Designing a nanobody against an antibiotic biosynthesis monooxygenase

The target is an antibiotic biosynthesis monooxygenase from Ktedonobacteria. The site combines a helix, neighbouring strands and an extended stretch near the target's N-terminus.

Target sequence: MMQRNDNEVTEDKVTLPPVVLINVFEVPIEKGSAFVEWWKQSSEALKKEAGFIDAKLHRSLQPGARFQFINIAHWETAESLELARTKNQEVLQSLTPGRGTPALYEITAQY

Starting nanobody: QVQLQESGGGLVQPGGSLRLSCAASGRTSSKYVMSWFRQAPGKEREFVATALWVFKSTFYADSVQGRFTVSRDNAKNTVYLQMNSLKPEDTAVYYCAIFMLDPNKELRLYWGQGTQVTVSS

Predicted starting complex, target first:
């Protein structure tokens, strides 16, 4: 059986749809700073993974908002995102001062 | 190393149905994602469907949304593509693909040999 040469790993002629991860967080108001630090630590692992594009953590400007923070992240593919989160499950499950509700989106319109 | 075996292709009339299967061997399910792609003559290979287990989500190309259903049997390391309401535009070679991380943490995409689907009016 012939051994495959994988020098072609970085060549990608297949178009895969990008995905947006939106994770909304319920965070007790007094724990906001601890939450931002937790997010920064978790993102160090994730930003190194194949398929990562960017991530921005947003803090609500509305007093008393249920979702004090929202992470919006872009990944090259849903598959790359899933593999990255599976690999980094321990970091993502570390003690967090808040509760996240992640969901996946596609860009369906833009200007 | 991973091996992919597609099956279930064939000739079908418009409006008909086919079910494709792709079995993976030599890998555990904890570290890979399986997806379906297709390539019509003279066109580039395009995404069709994927099933994510961590996010418990399925995604489809717009052209097949509502007609195709992807599912996965983790015990058998097998992914399925149920194709209903087939149209001549669905004529293509259908490929199973595996996304995984190699030991160097690089994303790898591996392909099966493909199975022909022909929808003939």
């Amino acid at each position: 059986m012939m051994q495959r040469n994988d020098n072609e790993v970085t060549e990608d002629k297949v178009t895969l749809p990008p995905v947006v991860l939106i994770n909304v967080f319920e965070v007790p108001i007094e724990k906001g700073s601890a939450f931002v630090e937790w997010w920064k630590q978790s993102s160090e692992a994730l930003k190194k993974e194949a398929g990562f594009i960017d991530a921005k953590l947003h803090r609500s400007l509305q007093p008393g908002a249920r979702f004090q923070f929202i992470n919006i992240a872009h990944w090259e593919t849903a598959e790359s995102l899933e593999l990255a989160r599976t690999k980094n499950q321990e970091v993502l499950q570390s003690l967090t001062p808040g509760r996240g509700t992640p969901a996946l989106y596609e860009i369906t319109a833009q200007y | 190393q991973v091996q992919l075996q597609e099956s279930g292709g064939g000739l079908v009339q418009p409006g008909g149905s086919l079910r494709l299967s792709c079995a993976a061997s030599g890998r555990t399910s904890s570290k890979y994602v399986m997806s379906w792609f297709r390539q019509a003559p003279g066109k580039e290979r395009e995404f069709v469907a994927t099933a994510l287990w961590v996010f418990k989500s399925t995604f489809y190309a717009d052209s097949v949304q509502g007609r195709f259903t992807v599912s996965r049997d983790n015990a058998k390391n097998t992914v399925y593509l149920q194709m209903n309401s087939l149209k001549p535009e669905d004529t293509a070679v259908y490929y199973c693909a595996i996304f995984m991380l190699d030991p160097n943490k690089e994303l790898r995409l591996y392909w099966g040999q493909g199975t022909q689907v022909t929808v003939s009016s």

Initially, the nanobody's CDR loops gather around the target helix from A78 to K87, while its framework covers target V14, L16 and P17. Numbering is sequential along each chain, without an antibody scheme, and residues belong to the nanobody unless marked as the target's. All structures and outcomes here come from computational prediction, and none was measured. Each mutant is made from, and compared with, the best design so far, called the template.

Q: What does F99I, in CDR3, do?

A: Predicted binding is stronger, and the mutant becomes the template. Like phenylalanine, isoleucine touches target L16 and E79. Elsewhere, F55 gains contact with target E82 and L101 with target L83, although S35 loses its hydrogen bond to target E79. The smaller side chain may let the loops settle against the helix.

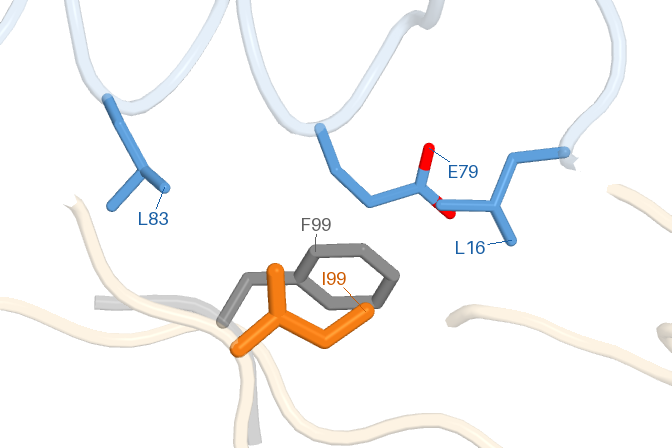
F99I is shown with the old side chain in gray, the new one in orange, and target L16, E79 and L83 in blue. The close-ups each come from a single predicted structure, whose polar contacts are dashed; a bond that most other predictions lack is treated as absent in the text.

Q: What happens when D102S+K105N removes two charges from CDR3?

A: The modelled interface improves, and both changes are kept. Position 102 has no lasting contact before or after. Position 105 trades a hydrogen bond to the backbone of target K48 for one to target E49. Removing a positive charge near target K87 could help, but neither change is tested alone.

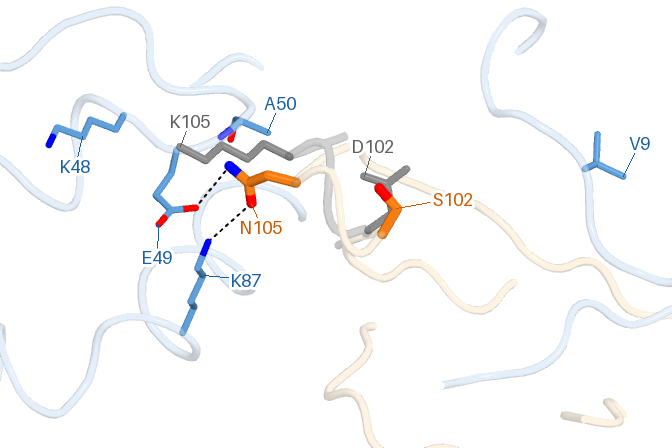
D102S+K105N is shown with target K48, E49, A50 and K87.

Q: How does M100L+L109R, also in CDR3, fare?

A: It is predicted to bind more weakly and is dropped. Either residue at 100 only grazes target L83. L109 rests against target E11, whereas arginine merely brushes target V9, V14 and L16, a nonpolar surface that probably suits a charge poorly. T50 also loses its hold on target E79.

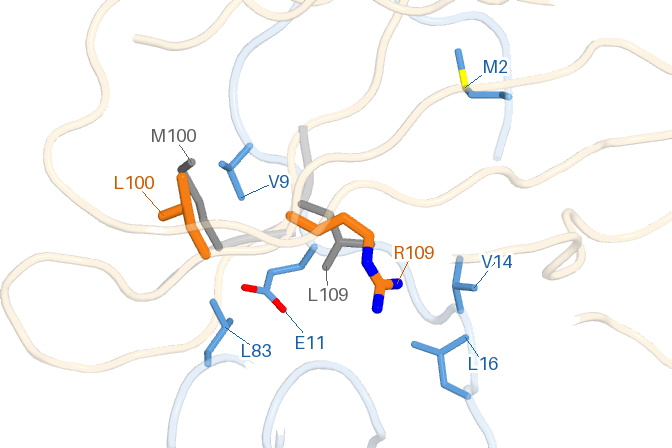
M100L+L109R appears with target V9, E11, V14, L16 and L83.

Q: What about K31N+L109F, spanning CDR1 and CDR3?

A: Predicted binding is improved, giving a new template. N31 keeps lysine's contact with target T86 and also reaches target L83, hydrogen bonding to its backbone. F109 lies against target V14 and L16, natural partners for an aromatic ring, while I99 loses touch with that leucine. Either change could account for the gain.

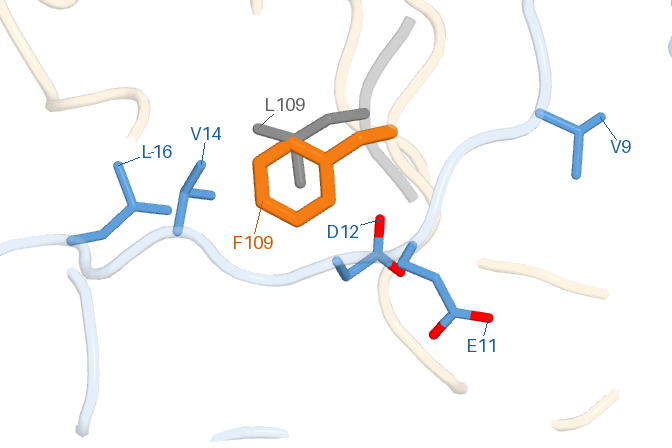
L109F is drawn with target E11, V14 and L16.

Q: What follows from N31Q+T50Y, in CDR1 and CDR2?

A: The modelled interface deteriorates sharply, and the template stands. The mutant cannot be placed reliably, so its contacts are unknown. In the template, N31 hydrogen bonds to the backbone of target L83 and T50 to target E79. Larger side chains, particularly tyrosine, may not fit so close to the helix.

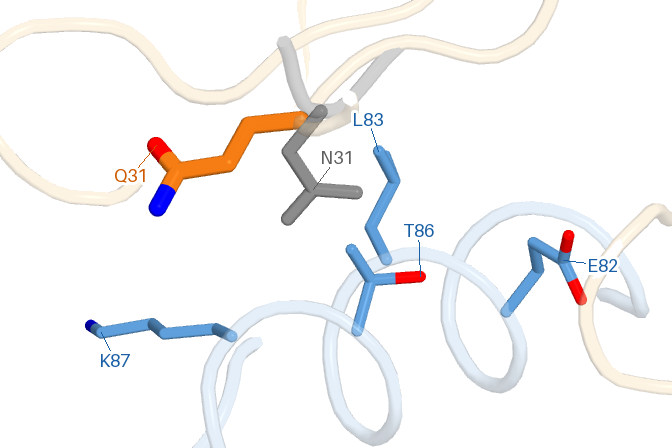
N31Q is shown with target E82, L83, T86 and K87.

Q: How does W53Y+L101R, in CDR2 and CDR3, compare?

A: Predicted binding is reduced, so neither change stays. Position 53 still bonds to target E82 through its own backbone. R101 retains leucine's contact with target L83 and adds a salt bridge to target E49 and hydrogen bonds to the backbone of target A50 and S80. However, N105 loses its bond to target E49. That loss and the cost of partly burying arginine may outweigh the additions.

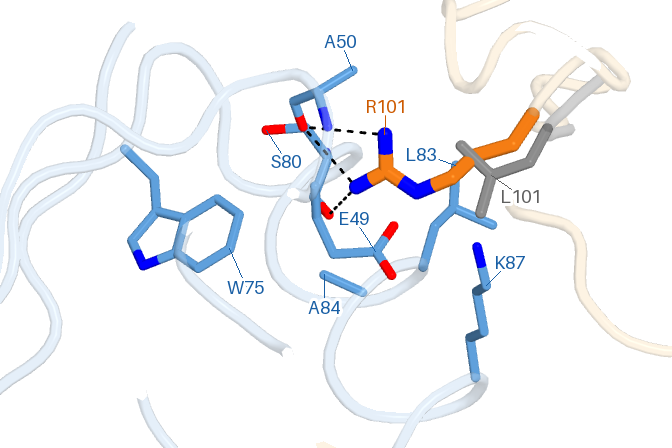
L101R appears with target E49, A50, S80, L83 and A84.

Q: What is the effect of V33R+F55Q, in CDR1 and CDR2?

A: The pair is predicted to be very harmful and is discarded. No dependable binding arrangement emerges. In the template, V33 sits against target E79, E82 and L83, and F55 nestles among target L21, L81, E82, R85 and L104. Polar replacements probably disrupt this packing at one or both positions.

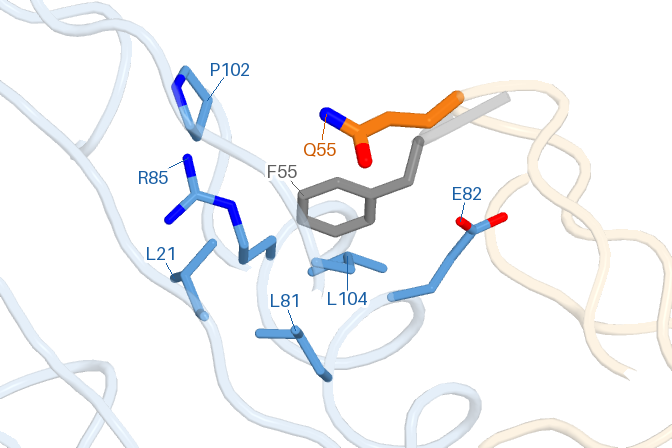
F55Q is laid onto the earlier design's pose, beside target L21, L81, R85 and L104.

Q: Does R108K, in CDR3, make a difference?

A: Predicted binding is essentially unchanged, and the template keeps arginine. R108 only skims target D12, while lysine forms a salt bridge with target E8. Such a pairing may bring little net benefit when water competes for both charges.

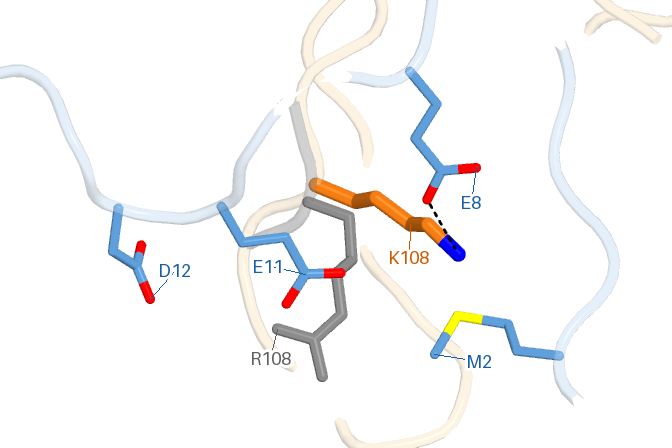
R108K is drawn with target E8, E11 and D12.

Q: What does F55R do in CDR2?

A: Predicted binding is much weaker, so F55 stays. The mutant has no reliable placement, and this time a single change is responsible. The likely reason is that target L21, L81 and L104 form a hydrophobic patch that accommodates a ring far better than a charge.

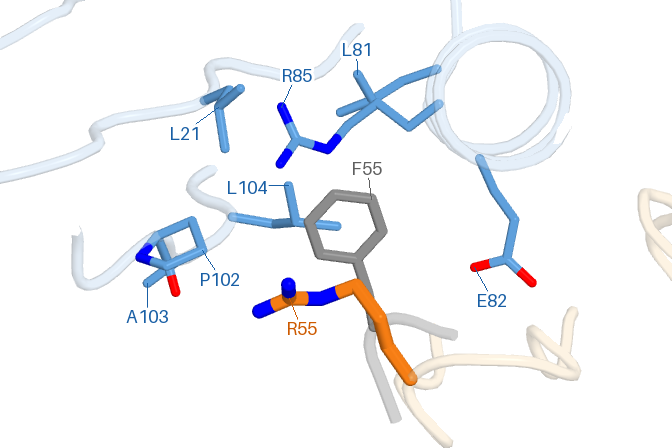
F55R is overlaid on the earlier design's pose, with target L21, L81, E82, R85 and L104.

Q: What comes of T50V+N105L, in CDR2 and CDR3?

A: The modelled interface deteriorates greatly, and both changes are rejected. Valine still touches target E79 but lacks threonine's hydrogen-bonding hydroxyl. Leucine gives up the hydrogen bonds of N105 to target K48, E49 and K87. The nanobody also shifts, separating N31 from target L83. One or both polar side chains seem to help position it.

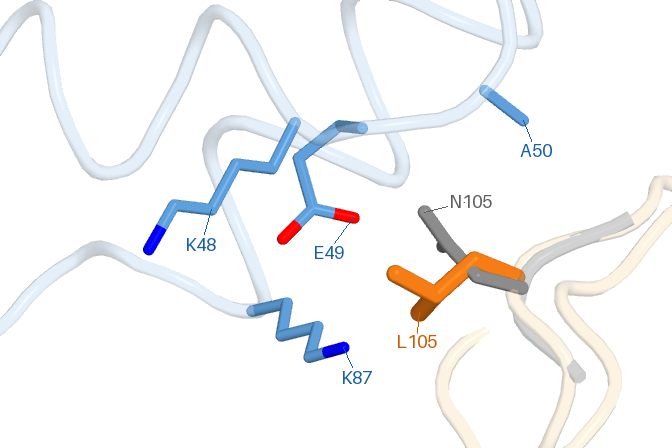
N105L is shown with target K48, E49, A50 and K87.

Q: How does the CDR3 charge reversal E106R fare?

A: This mutant is predicted to bind more tightly and becomes the template. Glutamate has no persistent partner, whereas arginine rests against target D12. Framework R45 gains a salt bridge to target E8, and N105 exchanges its bonds to target E49 and K87 for one to the backbone of target A50. Positive charge plausibly complements the target's acidic N-terminal stretch.

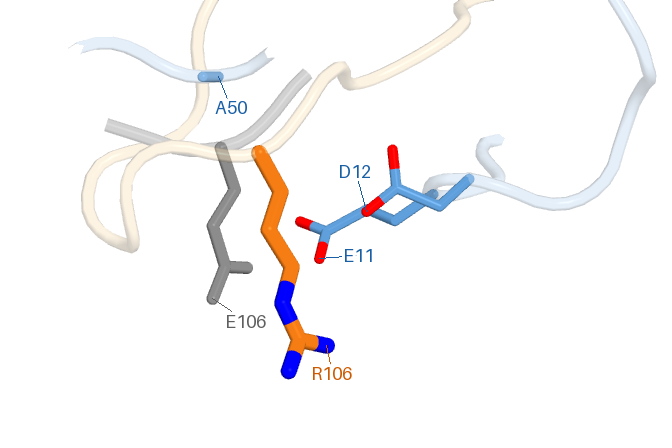
E106R appears with target E11, D12 and A50.

Q: What about V33E, in CDR1?

A: Predicted binding is greatly reduced, and valine is retained. No trustworthy complex is available to inspect. Glutamate would sit beside target E79 and E82, where valine fits, so repulsion between like charges is a reasonable explanation.

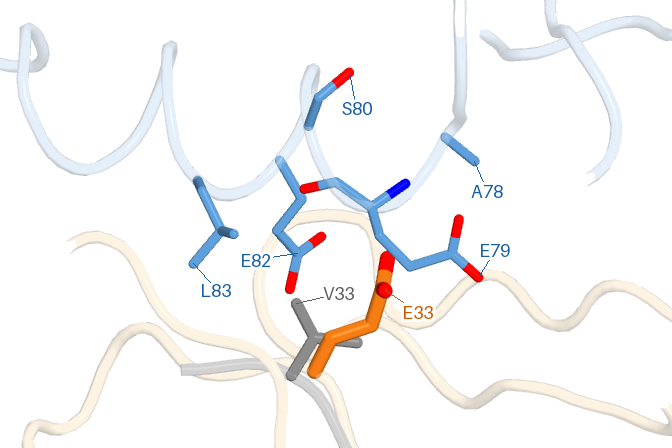
V33E is laid onto the earlier design's pose, near target E79, E82 and L83.

Q: What happens with L52W+L107I, in CDR2 and CDR3?

A: The mutant is predicted to bind far more weakly and is set aside. Its position on the target is uncertain. In the template, L52 meets target A78 and E82, while L107 touches target S80 and bonds through its backbone to target D12. Tryptophan may crowd the helix, or isoleucine's branching may disturb CDR3.

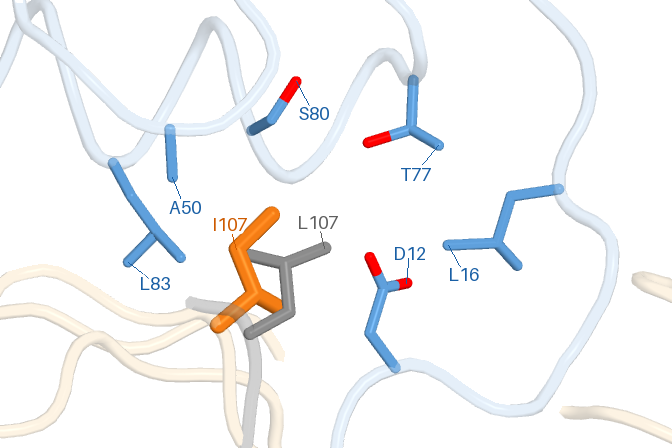
L107I is drawn with target D12, A50, T77 and S80.

Q: How does F109Y+Y110K, at the end of CDR3, compare?

A: Predicted binding is weaker, leaving the template in place. Y109 still covers target V14 and L16 but loses the backbone pairing with target T10. K110 leaves target V9 for a salt bridge with target E8, while R45 loses its own bridge to that residue. The new bridge may therefore merely replace an existing one.

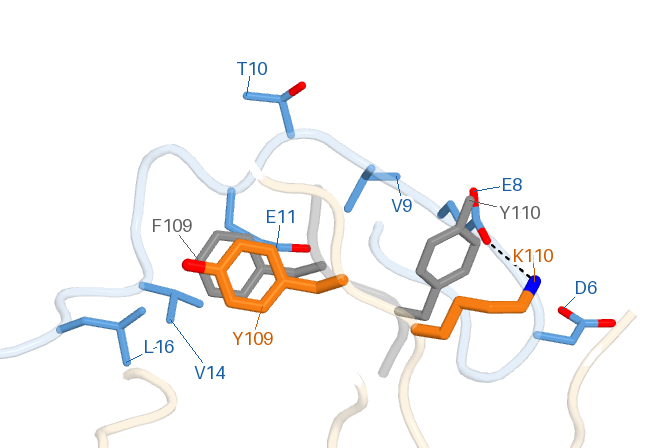
F109Y+Y110K is shown with target E8, V9, T10, V14 and L16.

Q: What does V54L+F59M do within CDR2?

A: The pair is predicted to be helpful and is carried forward. L54 preserves valine's contacts with target E82 and extends to target R85. M59 stays against target A78 but exchanges target V19 and L104 for target P17. Leucine's reach or methionine's flexibility may improve the fit, though their contributions cannot be separated.

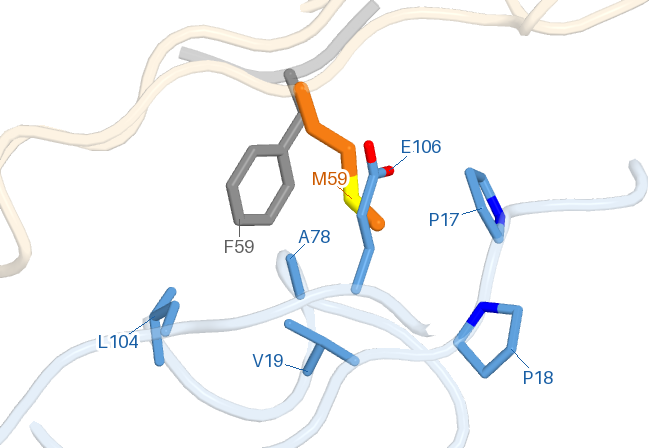
F59M appears with target P17, V19, A78 and L104.

Q: What follows from I99R, in CDR3?

A: Predicted binding is far weaker, so isoleucine remains. Arginine still touches target E79 but forms no salt bridge with it. S35 regains its bond to that glutamate, yet F47 and M59 lose target P17, and R45 loses target E8. Together with F99I, this suggests that the position suits a compact nonpolar side chain.

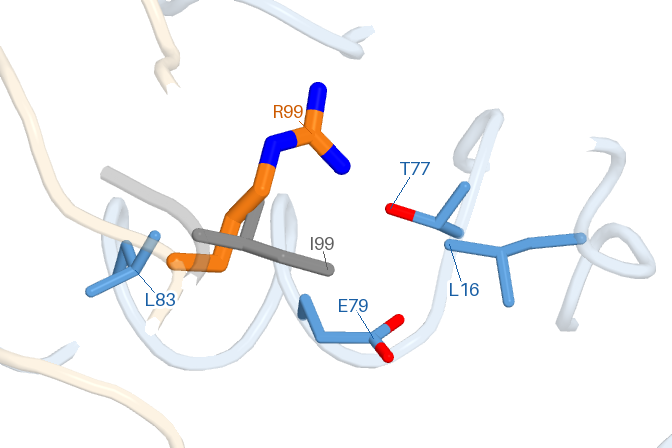
I99R is drawn with target L16, T77, E79 and L83.

Q: How does N31M+F55I, in CDR1 and CDR2, fare?

A: The modelled interface deteriorates, and neither change is adopted. Methionine touches target T86 and K87 but lacks the hydrogen bond to the backbone of target L83. Isoleucine contacts target R85, P102 and L104 while losing target L21, L81 and E82. Hydrophobic character alone may not substitute for phenylalanine's reach.

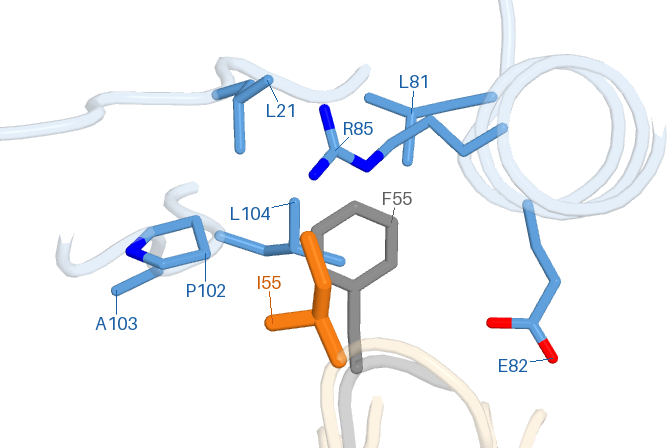
F55I is shown with target L21, L81, R85, P102 and L104.

Q: What is the effect of V33Y+Y110W, in CDR1 and CDR3?

A: These changes are predicted to be harmful and are left out. Y33 keeps valine's partners and adds a hydrogen bond to target E82, while position 110 moves from target V9 to target D6. The nanobody shifts, and N31 loses target L83 and T86, possibly because the added bulk displaces CDR1.

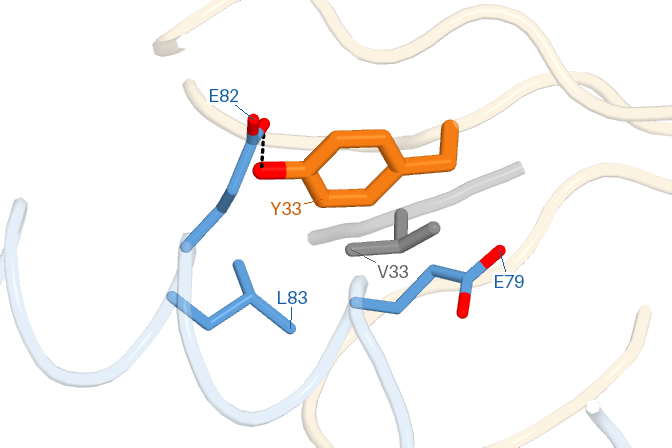
V33Y appears with target E79, E82 and L83.

Q: What comes of L54E+Y110M, in CDR2 and CDR3?

A: Predicted binding is reduced, and the template is kept. E54 adds a salt bridge to target R85, and M110 touches target N7 as well as target V9. These local contacts do not explain the decline, although N31 again loses its hold on target L83, which may contribute.

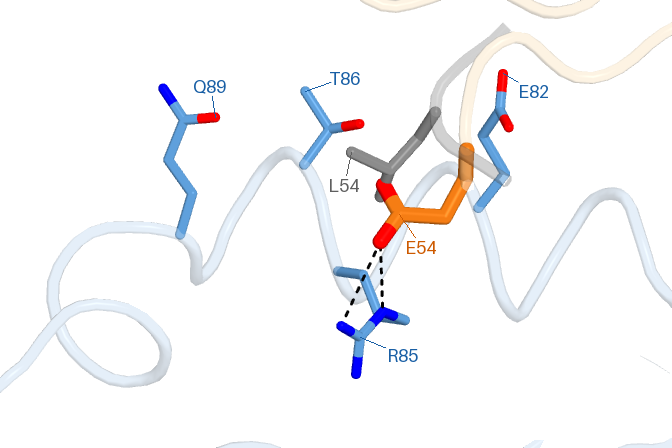
L54E is drawn with target E82, R85, T86 and Q89.

The best design overall carries K31N+V54L+F59M+F99I+D102S+K105N+E106R+L109F. Its predicted binding is much stronger than that of the starting nanobody, and its interface is modelled with confidence.

Final sequence: QVQLQESGGGLVQPGGSLRLSCAASGRTSSNYVMSWFRQAPGKEREFVATALWLFKSTMYADSVQGRFTVSRDNAKNTVYLQMNSLKPEDTAVYYCAIIMLSPNNRLRFYWGQGTQVTVSS

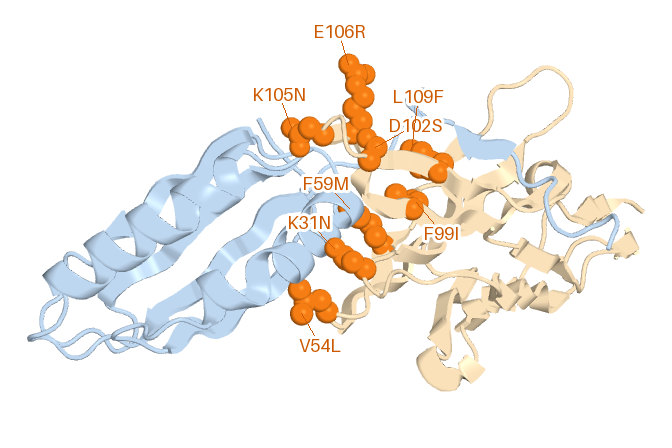
The whole final complex shows the target in pale blue, the nanobody in pale orange, and side chains that differ from the start as orange spheres.

Along the target helix, the predictions favor modestly sized side chains: nonpolar V33, L52, I99 and L101 for packing, with N31 and T50 hydrogen bonding to the backbone of target L83 and to target E79, respectively. They favor phenylalanine at 55 against target L21, L81 and L104, with the CDR2 backbone bonding to target E82. Nonpolar L54 and M59 extend this surface, and polar N105 meets the backbone of target K48 and A50. Support for many of these choices comes only from paired changes.

Along the target's N-terminal stretch, the favored design covers target V14, L16 and P17 with aromatic F37, F47, F109 and W111, pairs its backbone with target E8 and T10, and places R45, R106 and R108 beside acidic residues.

The predictions argue against charges at 33, 55 and 99 and, less certainly, against bulky rings at 33, 50 and 52 or the loss of hydrogen bonding at 31, 50 and 105. They favor preserving the existing packing and hydrogen bonds over adding a salt bridge at their expense.